A helical minibinder against an ECF sigma factor

A tryptophan at the end of a helix is the most distinctive residue of the site considered here. It belongs to an RNA polymerase sigma-70 factor of the ECF subfamily from Actinokineospora globicatena, and the rest of the site is largely helical, mixing aliphatic side chains with arginines and aspartates. The binder is a minibinder of 94 residues.

Target sequence: MTERQERFRWLYREHHGEVHRYVARRLARAADVDDVVAEVFTVMWRRINDVPVAPEALPWLYGVARRVLANEFRRLERRATVVDDAALDEAVESDHADDVLDRLVAIAAFATLGADDREVLRLVAWENLSSTQVAVVLGCLRTTAAMRVRRARRRLLAAMAVVDRPHDGSQRVGTKGAR

Starting design: MSKKLTAKQKQALEDLFVVVIVNIDDKKAAKKVKKQFRKLFKKWAKGEATVKDVSKFVASVVKLFRDDDDDDDDRDDRKEKLVELLIQFLALLA

Computed backbone of the complex, before any changes:
């Protein structure tokens, strides 16, 4: 067995579970998870010499997974915009019984964040990454990653404060959601 | 017979977990909360998570925040807000 093959097998065994969980948390359809995970490790095999030593190996793999997921979402968007009347049959009835969950302060606030802000907060919470490790995922400077994490957290706190005022509706009555 | 979580309830719990974790300044406390969630997540991954399991998770986190209250600063107010959020969530699962 070559050194390349041994390194791949070790990295796969060590990190497959975490990569699978990362992808599963970000895909709506569980059926697509295994294909995305397989693509991530195909990229790792092709780029084995670019994989950093621990502890950055896993964040590097998350970076690959993030890009593979972004490509998957763009592919789905193009299909939706090009092939269209059949898409109406895909519309799943919204579960109105669960609409009450959307009104919880935390969930409502988190939903107001942009996708990038939500992702950096997920990386900290779910993937348990430091700002240095977030920088590896995003392919940016450590100080940029730290700023983006702080900014996302501040935006979340601000959003929670706005949503958390149910009895004093007089001040923000014409909220941005009114549009 | 405990009710199993719907897909939306699981997503809401996942989002709530992010909100809770990023609002804990103490890394030791955040690590403890993540440990409690790992127990719930194992059941969730098997399709066995129930409202009772979520109740146990919430109770554990609430106890953790209240037992770790040696600080009398403004951080205690934030912990109380997080506790309120967790209790509201649990009430909506009932």
């Amino acid at each position: 067995m070559t050194e390349r093959q041994e390194r791949f097998r070790w990295l796969y065994r060590e990190h497959h579970g975490e990569v699978h969980r990362y992808v599963a948390r970000r895909l709506a359809r569980a059926a697509d998870v295994d294909d995305v995970v397989a693509e991530v490790f195909t990229v790792m095999w092709r780029r084995i010499n670019d994989v950093p030593v621990a502890p950055e190996a896993l964040p590097w793999l998350y970076g690959v997974a993030r890009r593979v997921l972004a490509n998957e979402f763009r592919r789905l968007e193009r299909r939706a915009t090009v092939v269209d009347d059949a898409a109406l049959d895909e519309a799943v009835e919204s579960d109105h019984a669960d609409d009450v969950l959307d009104r919880l302060v935390a969930i409502a606030a988190f939903a107001t964040l942009g996708a990038d802000d939500r992702e950096v907060l997920r990386l900290v919470a779910w993937e348990n990454l430091s700002s240095t490790q977030v920088a590896v995922v995003l392919g940016c400077l450590r100080t940029t990653a730290a700023m983006r994490v702080r900014r996302a957290r501040r935006r979340l706190l601000a959003a929670m404060a706005v949503v958390d005022r149910p009895h004093d509706g007089s001040q923000r009555v014409g909220t941005k959601g009114a549009r | 017979m405990s009710k199993k979580l719907t897909a939306k309830q699981k997503q809401a719990l996942e989002d709530l977990f992010v909100v809770v974790i990023v609002n804990i300044d103490d890394k030791k406390a955040a690590k403890k909360v993540k440990k409690q969630f790992r127990k719930l997540f194992k059941k969730w991954a098997k399709g066995e998570a129930t409202v009772k399991d979520v109740s146990k998770f919430v109770a554990s986190v609430v106890k953790l925040f209240r037992d770790d209250d040696d600080d009398d600063d403004d951080r205690d107010d934030r912990k109380e807000k997080l506790v309120e959020l967790l209790i509201q969530f649990l009430a909506l699962l009932a």

All structures are computed, and the effect of each mutation is inferred from the predicted complex, with nothing measured experimentally. Each trial alters the best design so far, called the reference, and is compared with it. The starting design meets the target through helix 1, helix 2, helix 4 and a loop aspartate.

The first trial is I21Q, in helix 1 of the binder, where Ile21 rests against the target's Ala125. I would call I21Q a heavy loss for predicted binding. The variant cannot be placed on the target with confidence, so its contacts are unknown. Alanine offers only a methyl group, and a glutamine amide beside it would probably give up water without finding a hydrogen-bonding partner.

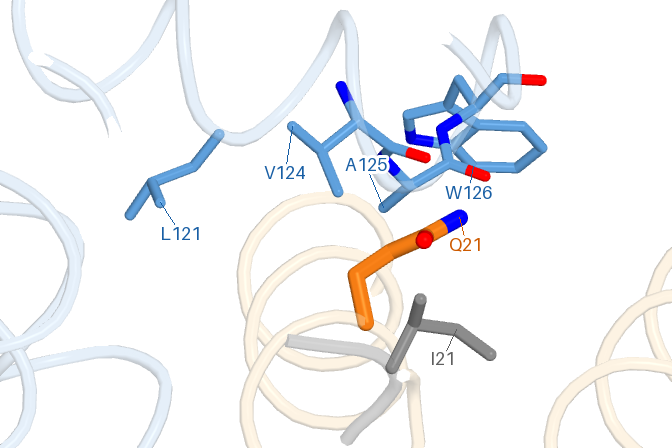
Close-up of I21Q overlaid on the reference pose near target Leu121, Val124, Ala125 and Trp126, with the old side chain gray, the new one orange and the target's residues blue. The close-ups each come from a single predicted structure, whose polar contacts are dashed; only those that persist from model to model count as bonds in the text.

The next trial, F37V, lies in helix 2, where the binder's Phe37 touches the target's Trp126. The binder bearing F37V is predicted to underperform the reference by a wide margin. No reliable binding arrangement emerges. Valine is much shorter than phenylalanine and less suited to a helix, so it may both fall short of the indole and unsettle the binder's own packing.

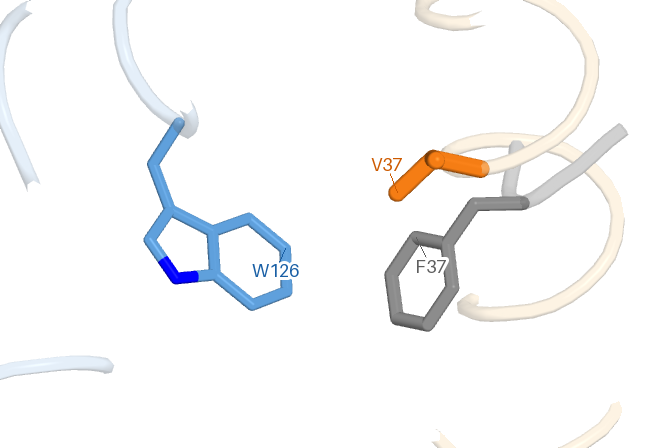
Close-up of F37V overlaid on the reference pose, with target Trp126.

E14M changes another neighbor of the target's Trp126, the binder's Glu14 in helix 1. Next to the reference, the E14M variant is predicted to bind better. Met14 keeps the contact with Trp126, adds a backbone hydrogen bond with it and reaches the target's Arg25. The binder's Phe41 and Trp44 also settle against Arg25, while its Leu85 loses touch with target Val105. A flexible, uncharged side chain probably lies more comfortably between an indole and the aliphatic stem of an arginine than a carboxylate does. E14M is carried forward.

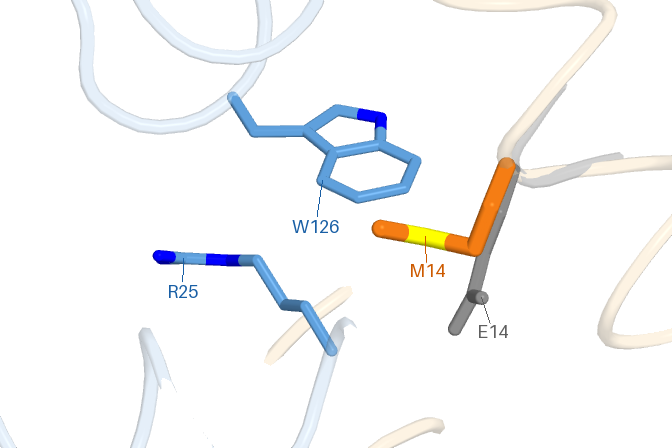
Close-up of E14M with target Arg25 and Trp126.

V22L adds a carbon to the binder's Val22 in helix 1, which contacts target Leu121 and forms a backbone hydrogen bond with target Arg153. In the predictions, V22L counts as a severe setback. The position of the binder becomes uncertain. Since leucine is just as nonpolar as valine, shape is the likelier cause: a longer side chain may hold the helix away from the target and disturb the hydrogen bond.

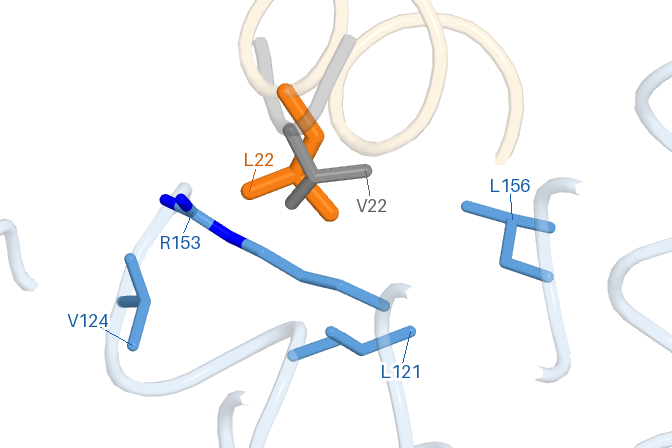
Close-up of V22L with target Leu121, Val124, Arg153 and Leu156.

Q9P falls early in helix 1, where the binder's Gln9 lies against the target's Leu101 in the current reference. The binder bearing Q9P is expected to do far worse than the reference, and the modelling finds no trustworthy pose for it. Proline lacks the amide hydrogen that a helix uses, so the harm plausibly comes from distorting the segment that presents the neighboring interface residues.

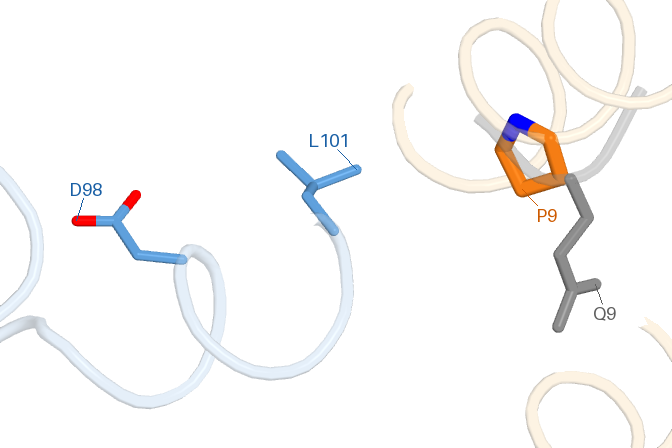
Close-up of Q9P with target Asp98 and Leu101.

In helix 4, L92E replaces the binder's Leu92, which sits against the target's Val100 and Leu101. Relative to the reference, the L92E variant has weaker predicted binding. Glu92 still touches both residues, so the difference seems to lie in the character of the contact. A carboxylate is costly to shield from water against aliphatic side chains, and this stretch of the target already carries several aspartates.

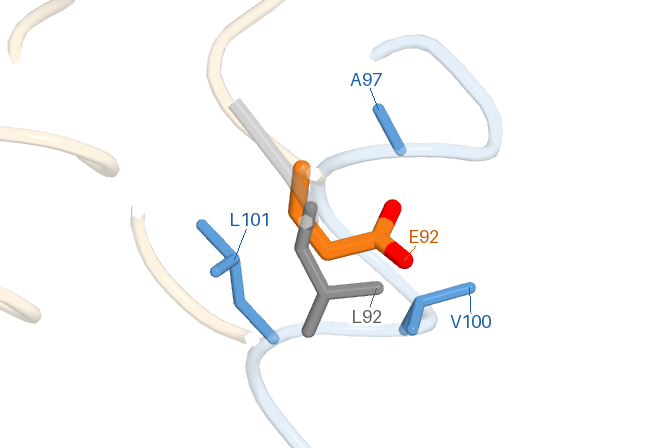
Close-up of L92E with target Ala97, Val100 and Leu101.

A12P returns to helix 1, where the binder's Ala12 contacts the target's Leu101. I would class A12P as a large predicted loss. Pro12 only grazes target Ile107. The binder's Lys8 also loses its salt bridge to target Asp102, and its Trp44 parts from target Arg25. Changes so far apart suggest that proline deforms the helix and alters how the whole binder sits.

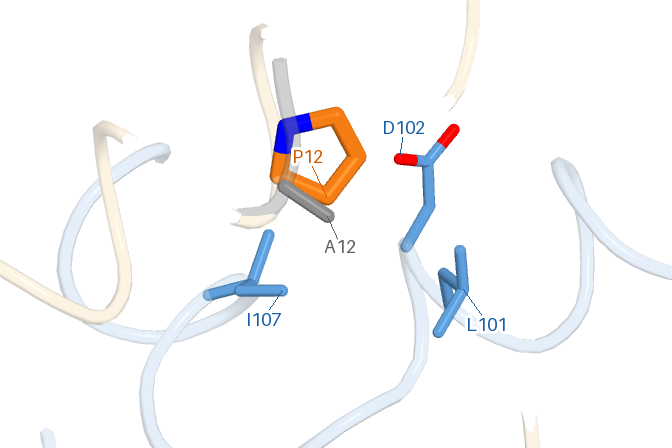
Close-up of A12P with target Leu101, Asp102 and Ile107.

K34S shortens the binder's Lys34 in helix 2. The lysine lies along the target's loop residue Asn128 and hydrogen-bonds both to it and to the backbone of target Val124. The binder bearing K34S falls far behind the reference in the prediction, and no dependable complex is obtained. Serine can form hydrogen bonds, but it is presumably too short to reach these partners, and it carries no positive charge.

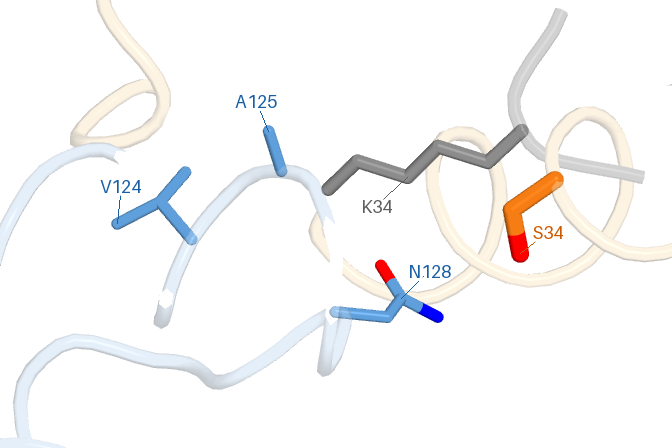
Close-up of K34S overlaid on the reference pose, with target Val124, Ala125 and Asn128.

F17L removes the aromatic ring from the binder's Phe17 in helix 1, which touches the target's Ala125 and Trp126. Compared with the reference, the F17L variant is modelled as binding less well. Leu17 retains only Trp126, and the binder's Met14 loses its backbone hydrogen bond with that residue. The binder's Ile21 and Phe37 pick up contacts with Trp126, and its Lys34 gains a hydrogen bond to the Ala125 backbone, but these do not compensate. The broad ring probably fills this space better than leucine can.

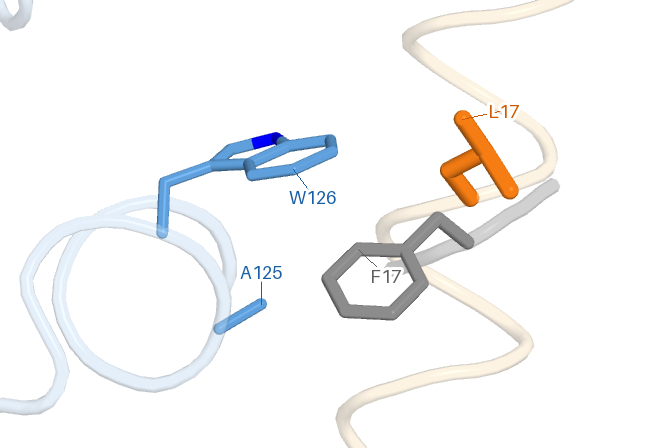
Close-up of F17L with target Ala125 and Trp126.

V22Y puts an aromatic side chain in place of the binder's Val22, the residue that meets target Leu121 and has a backbone hydrogen bond with target Arg153. V22Y ranks as a major loss for predicted binding, with no well-defined placement on the target. Both leucine and tyrosine fare badly here, which is consistent with a space that has little room for anything larger than valine.

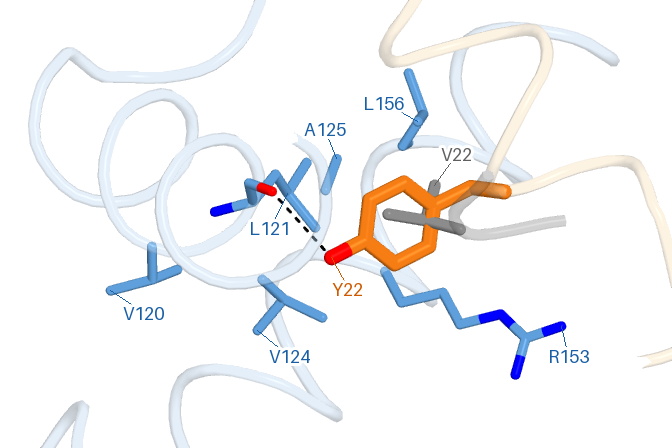
Close-up of V22Y with target Leu121, Val124, Ala125, Arg153 and Leu156.

K34R revisits the binder's Lys34, with its bonds to the target's Asn128 and Val124 backbone. The binder bearing K34R is predicted to outperform the reference. Arg34 preserves these interactions and also hydrogen-bonds to the backbone of target Ala125, although the binder's Val22 loses contact with target Leu121. Carbonyl groups at the end of a helix lack their usual partners, and a guanidinium group can donate to neighboring ones at once. Together with the serine result, this suggests that the position needs a long, positively charged donor. K34R joins E14M in the reference.

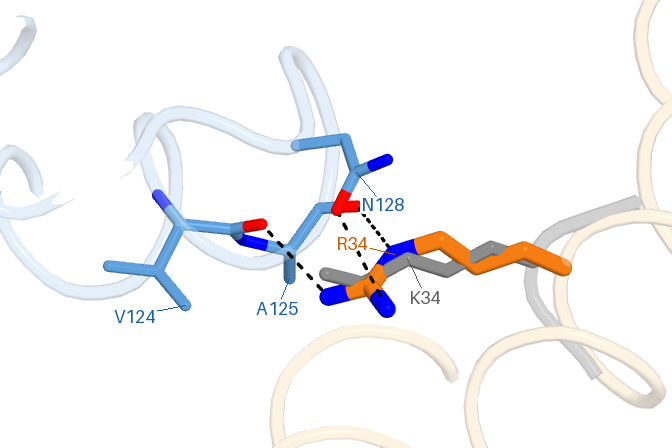
Close-up of K34R with target Val124, Ala125 and Asn128.

A12W enlarges the binder's Ala12, which in this reference only brushes the target's Leu101 and Ile107. Beside the reference, the A12W variant is expected to bind much more weakly. Trp12 contacts target Val100 and Ile107, while the binder's Phe89 now meets Ile107 and its Leu92 meets target Arg103. However, the binder's Lys8 loses both Asp98 and the salt bridge to Asp102, and its Gln9 leaves Leu101. The indole appears to make room for itself by displacing the start of helix 1 from its partners.

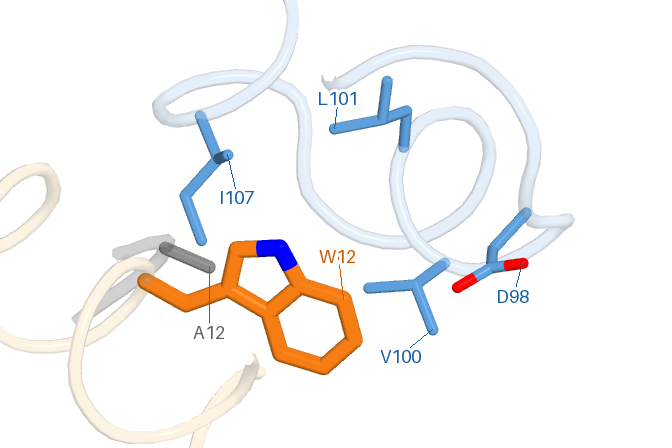
Close-up of A12W with target Asp98, Val100, Leu101 and Ile107.

V19L lengthens the binder's Val19 in helix 1, which nestles among the target's Ala106, Phe110, Leu156 and Met160. I would rate V19L as strongly unfavorable for predicted binding. The calculation does not settle on a credible pose. A pocket that already encloses valine so closely may be unable to take an extra carbon and a different branching point.

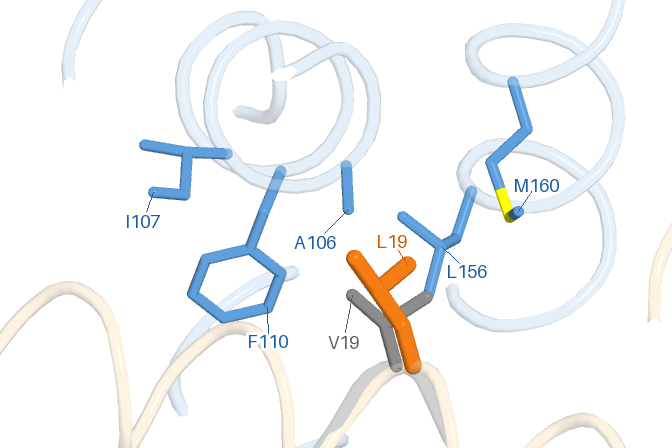
Close-up of V19L with target Ala106, Ile107, Phe110, Leu156 and Met160.

F89M concerns helix 4, where the binder's Phe89 lies against the target's Leu101 and Leu104. The binder bearing F89M trails the reference badly in the modelling. Met89 makes no persistent contact with the target. The binder also loses the salt bridge from Lys8 to Asp102 and the contacts of Gln9 with Leu101 and Leu85 with Ala106. Its Leu16 gains target Ile107, but its Arg38 comes near the like-charged target Arg25. The rigid ring may act as a brace that a flexible methionine cannot replace.

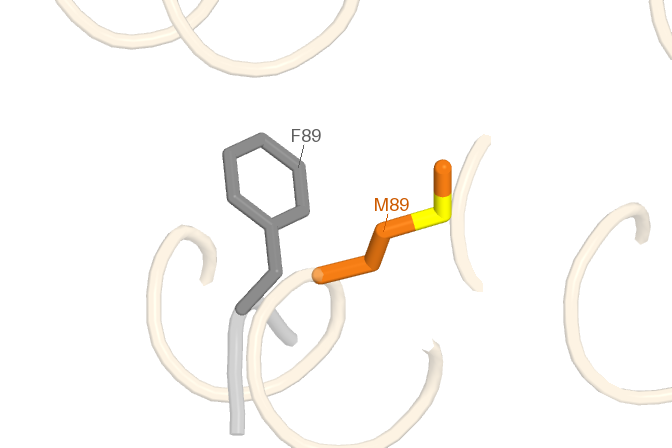
Close-up of F89M, with the reference binder superposed on the variant's pose.

A12L tests an aliphatic side chain at the binder's Ala12, with its light contacts to target Leu101 and Ile107. Against the reference, the A12L variant is predicted to bind far worse. Leu12 engages both residues more fully, and the binder's Leu92 gains target Leu104, but its Gln9 loses Leu101 and its Gln88 loses Leu104. These exchanges alone hardly explain so large a drop. Taken with the proline and tryptophan results, they suggest that position 12 needs a small, helix-forming residue that lets the two proteins approach closely.

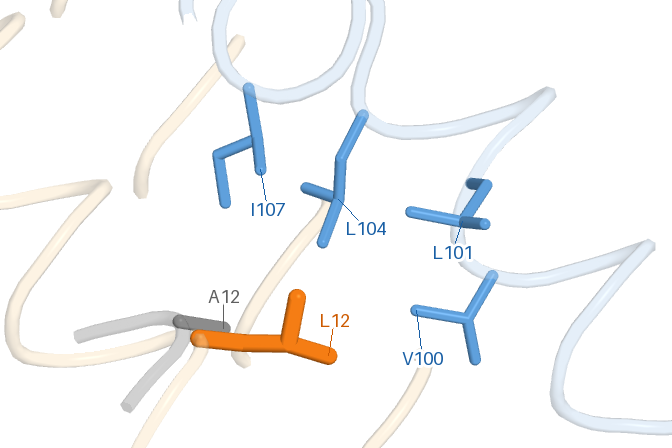
Close-up of A12L with target Val100, Leu101, Leu104 and Ile107.

L92Y introduces an aromatic ring at the binder's Leu92, next to the target's Val100 and Leu101. I would count L92Y as a gain for predicted binding. Tyr92 keeps both contacts and extends to target Ala97 and Leu104. The binder's Lys8 and Ala12 close in on Leu101 as its Gln9 lets go, and its Leu85 regains target Val105. The ring probably covers more of this nonpolar helix face, an explanation that also fits the poorer showing of glutamate. L92Y is carried forward.

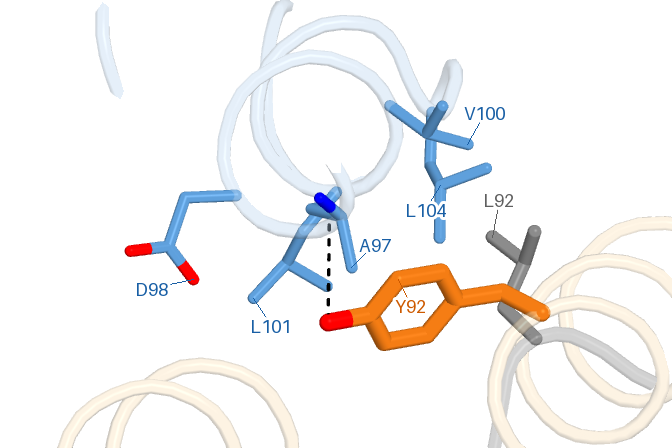
Close-up of L92Y with target Ala97, Asp98, Val100, Leu101 and Leu104.

D15T removes the charge from the binder's Asp15 in helix 1, which touches target Phe110 and forms a salt bridge with target Arg122. The binder bearing D15T is predicted to perform about like the reference. Thr15 keeps Phe110 and adds target Ile107, but the salt bridge is gone. The binder's Val18 also loses Arg122, and its Glu84 approaches the like-charged target Asp164. The added nonpolar contact may roughly offset these costs. The reference retains Asp15.

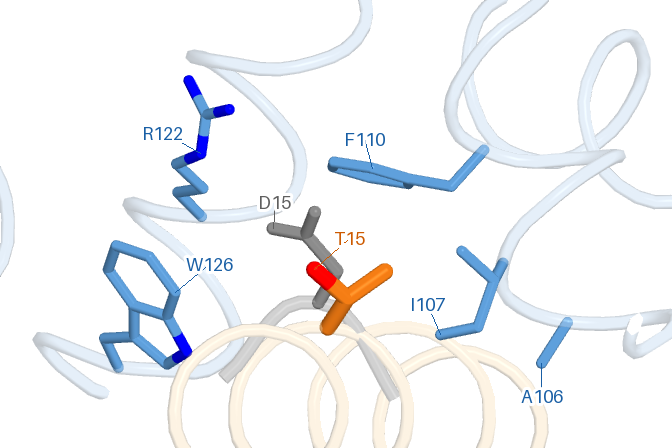
Close-up of D15T with target Ile107, Phe110, Arg122 and Trp126.

The best design overall is E14M+K34R+L92Y. Its interface is modelled with confidence, and it is predicted to bind far better than the starting design.

Final design: MSKKLTAKQKQALMDLFVVVIVNIDDKKAAKKVRKQFRKLFKKWAKGEATVKDVSKFVASVVKLFRDDDDDDDDRDDRKEKLVELLIQFLAYLA

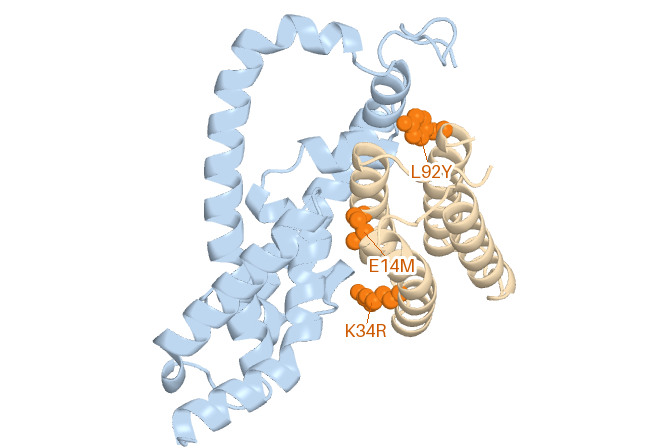
The final complex, with the target pale blue, the binder pale orange and the side chains that differ from the start shown as orange spheres.

The predictions favor a binder whose first helix fits the target closely, with Ala12 facing Leu101 and Ile107, Val19 in the pocket beside Phe110 and Leu156, and Val22 against Leu121 and Arg153. Around the target's Ala125 and Trp126 they favor nonpolar side chains: methionine at binder position 14, phenylalanine at 17 and 37, and isoleucine at 21. The end of that target helix and the adjoining Asn128 are best met by a long, positive hydrogen-bond donor, arginine at position 34. The nonpolar face from target Ala97 to Leu104 suits aromatic rings at binder positions 89 and 92, while position 15 accepts either aspartate or threonine.

The predictions disfavor larger side chains at binder positions 12, 19 and 22, and proline at 9 or 12 in helix 1. They also argue against glutamine at 21, glutamate at 92, a short side chain at 34, and trading the rings at 17, 37 or 89 for nonaromatic side chains.